The surface we are looking at belongs to a DUF1036 domain-containing protein from Alphaproteobacteria. Part of it is built from strands carrying tryptophans and charged side chains, and part from loops, one of them with a pair of arginines. A 94-residue minibinder covers it with two helices and its N-terminal tail.

Here is the target: MNAFRLSIALVVASCAFAPHPAKADFTVCNRTPDQVTVASAWVSPSGGFTSEGWWKLRACGGCERVVLRSETSDPHNYFFYAHGDGREWRGHSAFCTTPGAFKIGDAKRCIFGRRGQMKNFVHVTSRSGNHTHSLTGRSSSGRVCID

And here is the starting binder: MRKQNMSKAEIRKEFNEMLEEMAEFLEEILKTGDLEAKLEYLQLQKEMEVLLERNVLGVEKFKEFFKEKGFKFKNGEELKKELSEFLDKLLAEA

The two are predicted to dock like this:
Amino acid sequence: MNAFRLSIALVVASCAFAPHPAKADFTVCNRTPDQVTVASAWVSPSGGFTSEGWWKLRACGGCERVVLRSETSDPHNYFFYAHGDGREWRGHSAFCTTPGAFKIGDAKRCIFGRRGQMKNFVHVTSRSGNHTHSLTGRSSSGRVCID
Amino acid sequence: MRKQNMSKAEIRKEFNEMLEEMAEFLEEILKTGDLEAKLEYLQLQKEMEVLLERNVLGVEKFKEFFKEKGFKFKNGEELKKELSEFLDKLLAEA
Repeated sequence: MNAFRLSIALVVASCAFAPHPAKADFTVCNRTPDQVTVASAWVSPSGGFTSEGWWKLRACGGCERVVLRSETSDPHNYFFYAHGDGREWRGHSAFCTTPGAFKIGDAKRCIFGRRGQMKNFVHVTSRSGNHTHSLTGRSSSGRVCID
Repeated sequence: MRKQNMSKAEIRKEFNEMLEEMAEFLEEILKTGDLEAKLEYLQLQKEMEVLLERNVLGVEKFKEFFKEKGFKFKNGEELKKELSEFLDKLLAEA
């Protein structure tokens, strides 16, 4: 009587089947010698767009996660608008902003009143849903980052 | 809404910048009753609420204050004084 018991080790399907989800955010980093002010936009779970601002990024290395993966339903399409020392980063995707702090849940429409202004956001795509976008350039005074 | 860890000095600076504009619109409201000035005033109130909420600074107390006050300030200087004192209390409690 051959009692070869094949102990099939319980092969727990590797818990690494899915990519690590924790850091699928959109980050903007300032690689210019001036402070830069950033707003972001993304596709809301409700099906519209949300815009949010403002984040001030210190000169020469300031970074901020301007869209959290947990807040977007489309982590492959991010949007940002930025300005600093006489320059702008503009694109072709219009979203509402206000001069002060904001989070606008129907951002294709502006807040009522003159404070709401449509800005043209840069569209950034990401294959993995995680992306860091670097803003580069010289100051108007010719300074550069020492790095 | 995600939290933003601004310093007290940064919060004061941004709040006070909005407060100066808010006081200018209040003066227009008191002088002429202009509807656009009222809308700008209310929008500035909302931007202040976002700033406070994002920094976990008692935004519900701020909403209650304005529910009672609305536009009922003698002039822009009274608005600035009362809101500056209100912010000082919120920052001291944080």

At the outset, the binder's tail lays Arg2 against the target's Val66 and Leu68. On helix 1, Glu14 and Glu21 pair with the target's Lys56 and Arg115, respectively. Helix 2 runs from Glu40, beside the target's Arg114, to Arg54, beside its Glu52.

We compare each variant with the best design so far, which I call the template. All the structures and effects I describe are computed, and none has been confirmed by experiment.

We begin with E47R, and predicted binding is far worse than the template's. Glu47, on helix 2, hydrogen-bonds to the target's Thr98 and Gly100 backbone and forms a salt bridge with its Arg115. With arginine there, the binder cannot be placed reliably. Presumably the trouble is that a hydrogen-bond acceptor gives way to a positive charge facing another positive charge.

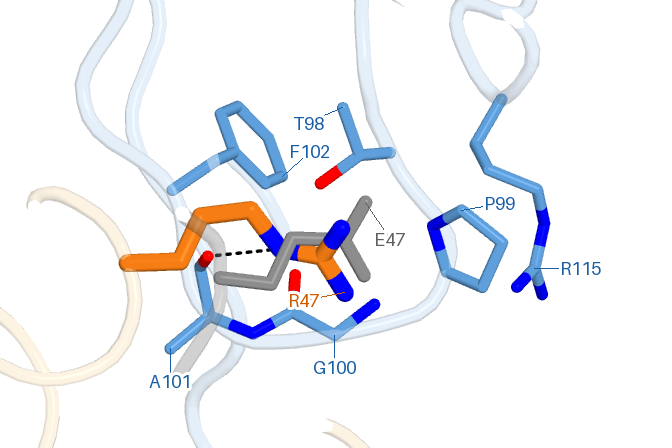
E47R near the target's Thr98, Gly100 and Arg115, with the old side chain in gray, the new one in orange and target residues in blue. Throughout, dashed lines are the polar contacts of just the one model drawn; the description keeps to bonds found in a majority of the models.

Next, R2E leaves predicted affinity about as it is. The binder's Arg2 hydrogen-bonds to the target's Arg65 backbone; glutamate still bonds to that residue, through its own backbone, but gives up the packing on Val66 and Leu68. Meanwhile the binder's Lys3 engages the target's Glu52, Trp55 and Val66, so the tail appears able to rearrange.

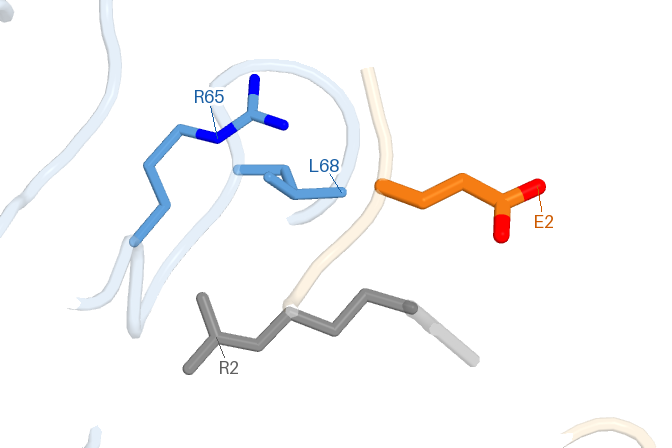
R2E near the target's Arg65 and Leu68, with the old binder laid onto the new pose.

The L44Y variant probably binds the target far worse. Leu44, on helix 2, rests against the target's Arg115, and with tyrosine no dependable complex emerges. My reading is that the space beside that arginine is too tight for an aromatic ring.

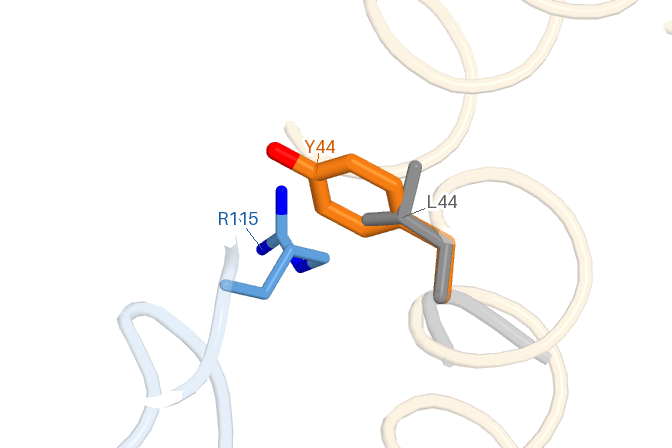
L44Y beside the target's Arg115, with the variant laid onto the template's pose.

After M18L/L44G/E47D, modelled binding is far weaker than the template's, and the binder's position is uncertain. Its Met18 only grazes the target's Gly100 to begin with. Glycine removes the side chain that meets the target's Arg115 and may loosen helix 2, while aspartate may fall short of Glu47's partners. We cannot divide the blame among the three.

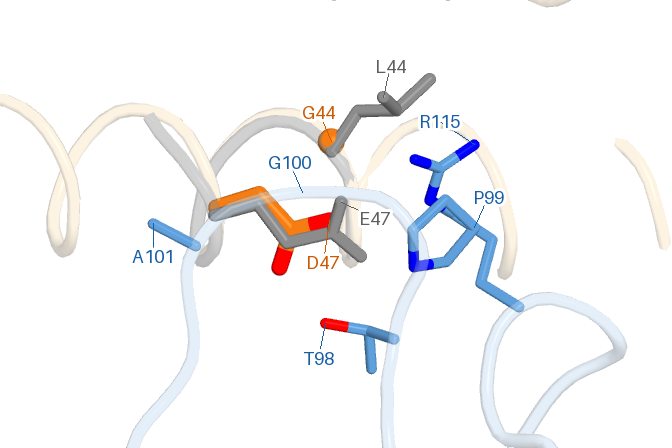
E47D and L44G near the target's Thr98, Gly100 and Arg115, superimposed on the template's pose.

Now E47V, which sharply weakens predicted affinity and leaves no trustworthy arrangement to inspect. Valine brings no positive charge, but it can make neither the hydrogen bonds nor the salt bridge. So losing the binder's glutamate seems costly even without repulsion.

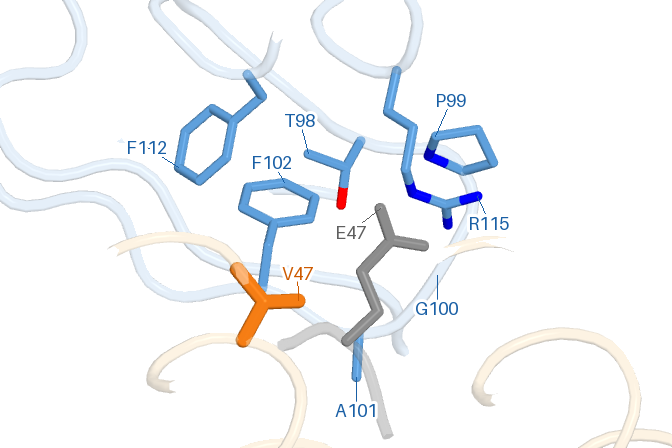
E47V among the target's Thr98, Gly100, Phe112 and Arg115.

The R2I/E47W/L51F variant is likely to bind far worse, and again its placement is unresolved. It replaces the tail's arginine, enlarges a binder residue that just brushes the target's Ala101, and removes the carboxylate at position 47. That last loss could be enough, judging by the single changes, but this variant does not isolate it.

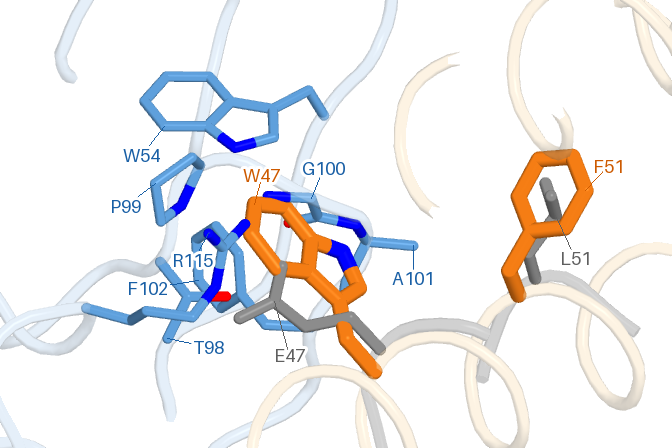
E47W and L51F near the target's Trp54, Ala101 and Arg115, superimposed on the template's pose.

With E40K, computed binding falls far below the template's. The binder's Glu40 lies against the target's Arg114 and hydrogen-bonds to the backbone there and at Arg115. The lysine version has no convincing docked structure, plausibly because it cannot accept those bonds and brings positive charge to an already positive loop.

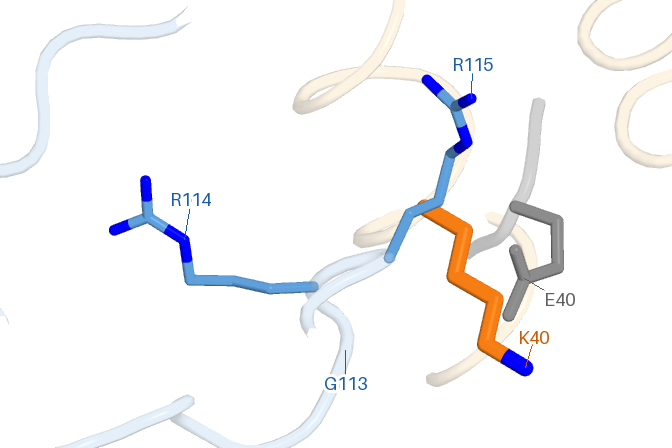
E40K beside the target's Gly113, Arg114 and Arg115.

On helix 1, E14D improves predicted affinity. Aspartate keeps the salt bridge to the target's Lys56 with a shorter side chain. Elsewhere, the binder's Arg54 gains contact with the target's Trp55, and its Glu40 loses the bond to the target's Arg115 backbone. These contacts do not clearly explain the gain. Asp14 goes into the template.

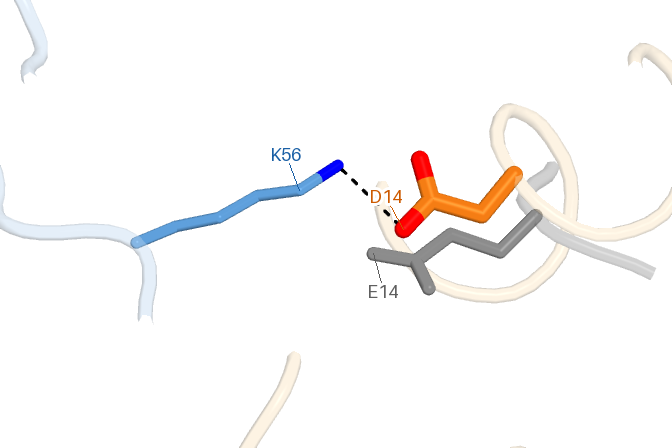
E14D beside the target's Lys56.

The Q43F variant probably binds about equally well. In the current template, the binder's Gln43 touches the target's Phe112 and Arg115; phenylalanine touches only Phe112. Setting one aromatic ring against another apparently buys nothing overall here, and glutamine stays.

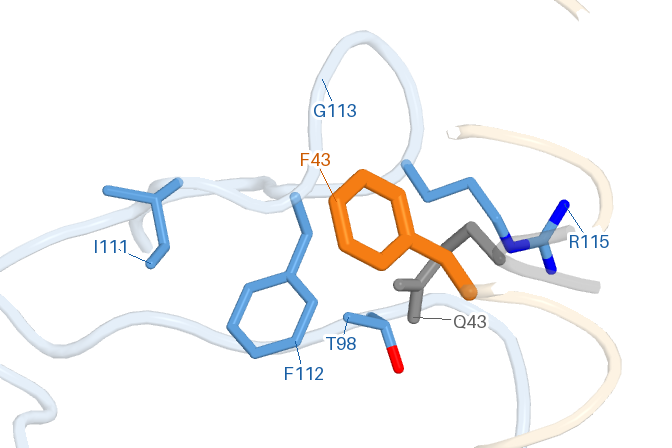
Q43F near the target's Phe112 and Arg115.

After R2K, predicted binding is better than the template's. By now the binder's Arg2 has a salt bridge to the target's Glu52 and leans on its Trp55 and Leu68. Lysine keeps these, drops a bond to the target's Arg65 backbone, and adds packing on its Val66 and a salt bridge to its Glu71. Reaching both carboxylates may be the advantage, and we carry Lys2 forward with Asp14.

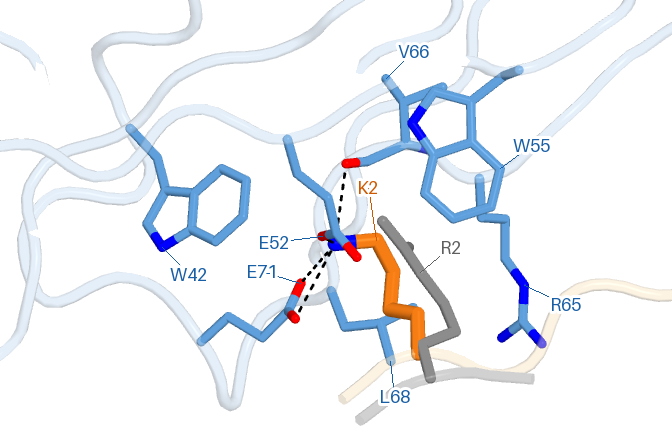
R2K among the target's Glu52, Trp55, Val66, Leu68 and Glu71.

At the same position, K2F greatly weakens expected affinity. Both salt bridges go, the ring hardly reaches the target's Arg65, and the binder's Gln4 loses its bond to the target's Trp54 backbone. The binder's Lys3 moves in on the target's Glu52 and Trp55, as with R2E, so that rearrangement is no guarantee of rescue. Perhaps this template simply has more to lose.

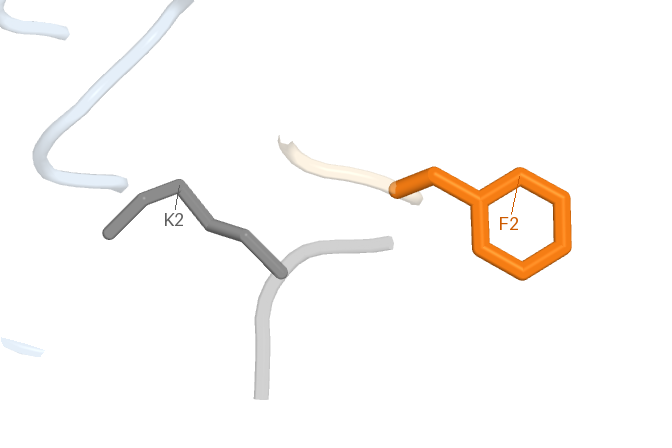
K2F, with the old binder laid onto the new pose and no target residue near enough to draw.

The L44A variant is predicted to bind about as well as the template. Alanine still meets the target's Arg115, and the binder's Phe25 and Glu40 now close against that arginine too. Neighbours seem able to make up for a smaller side chain here. The template keeps leucine.

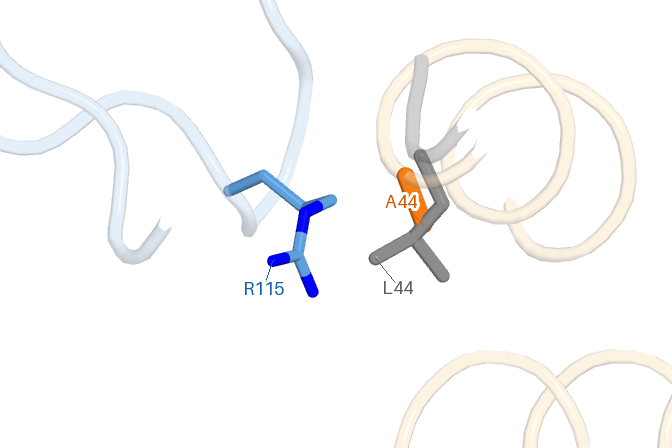
L44A beside the target's Arg115.

Modelled binding after R54Y is far worse than the template's. The binder's Arg54 forms a salt bridge with the target's Glu52, lies against its Trp55, and hydrogen-bonds to its backbone at Gly53 and Phe102. Tyrosine engages only Glu52, through packing and a hydrogen bond. The rigid ring may be unable to reach those backbone groups.

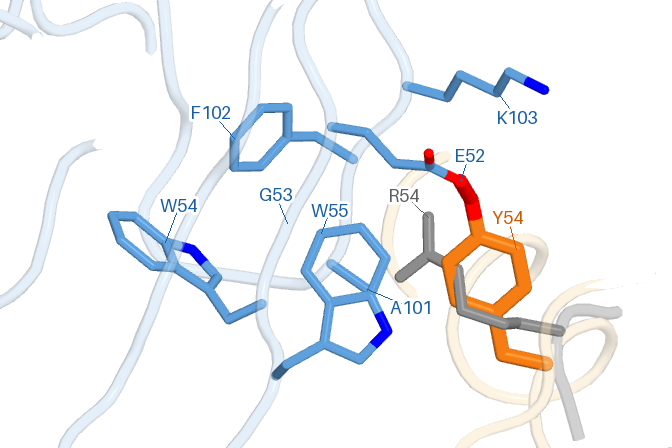
R54Y near the target's Glu52, Gly53, Trp55 and Phe102.

Taken together, E21D/E40D/L44V improves predicted affinity. The binder's Asp21 keeps the salt bridge to the target's Arg115 and now packs against it, as does Phe25, while Val44 preserves leucine's contact. Asp40 retains the backbone bond to the target's Arg114 and adds a salt bridge, and the binder's Glu28 pairs with that arginine too. Shorter side chains may let the loop settle closer to both helices, though no single change can claim the credit. All three join the template.

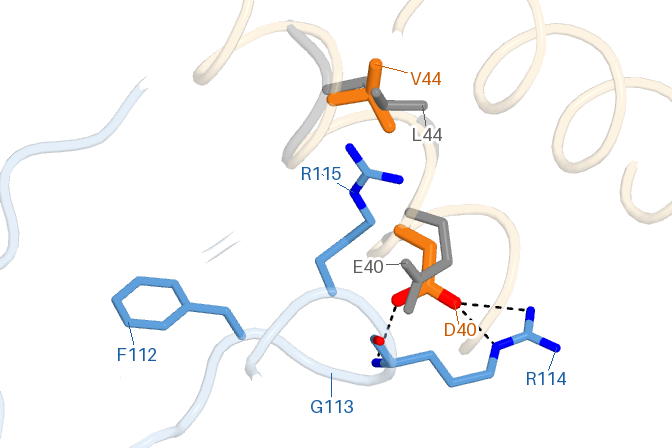
E40D and L44V beside the target's Phe112, Gly113, Arg114 and Arg115.

The R54Q variant probably binds about equally, so arginine stays. Glutamine gives up the salt bridge to the target's Glu52 and the bond to its Phe102, but still bonds to its Gly53 backbone. Tyrosine, in the previous template, loses that bond, which suggests that reaching Gly53 matters more than carrying a charge.

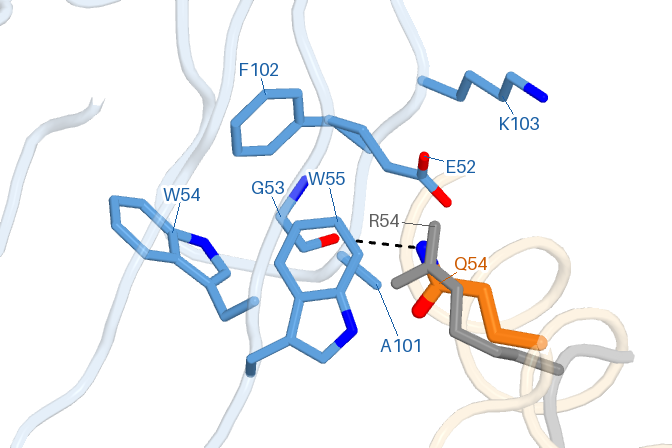
R54Q near the target's Glu52, Gly53, Trp55 and Phe102.

With Q4E, predicted binding is worse than the template's. The binder's Gln4 hydrogen-bonds to the target's Trp54 backbone and rests on its Trp55. Glutamate ends up against the target's Glu64 instead. Losing the amide, which can donate a hydrogen bond, and bringing like charges together probably both contribute.

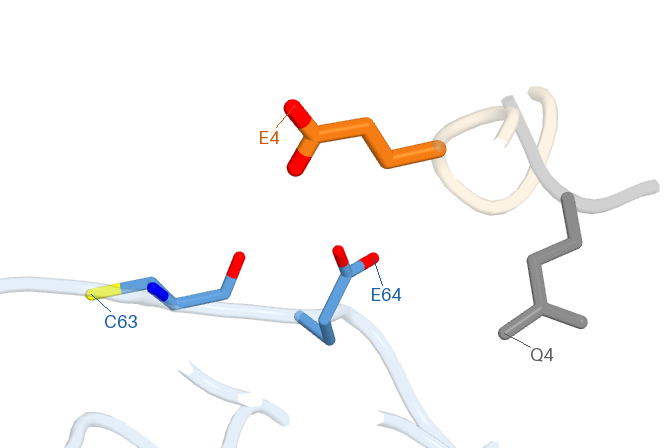
Q4E near the target's Cys63 and Glu64, with the old binder laid onto the new pose.

The best design of the series therefore carries R2K/E14D/E21D/E40D/L44V. Its interface is modelled with confidence, and it is predicted to bind far better than the starting binder.

Here is its sequence: MKKQNMSKAEIRKDFNEMLEDMAEFLEEILKTGDLEAKLDYLQVQKEMEVLLERNVLGVEKFKEFFKEKGFKFKNGEELKKELSEFLDKLLAEA

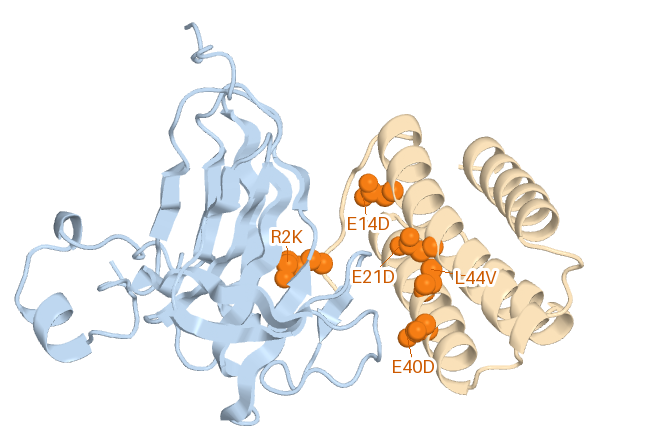
The whole final complex, with the target in pale blue, the binder in pale orange and side chains that differ from the start as orange spheres.

So what does this target want from a binder? The predictions favor acidic side chains around its Arg114 and Arg115: glutamate at binder position 47, which also reaches the target's Thr98 and Gly100, and aspartates at 21 and 40, favored as a set with valine at 44. Position 44 accommodates a small or medium aliphatic side chain, and 43 takes glutamine or phenylalanine. Toward the target's strands, they favor lysine at binder position 2, between the target's Glu52 and Glu71, along with glutamine at 4, aspartate at 14, and a flexible hydrogen-bond donor, arginine or glutamine, at 54. They argue against replacing the binder's Glu47, and against a positive charge at 40, a negative one at 4, or an aromatic ring at 2, 44 or 54.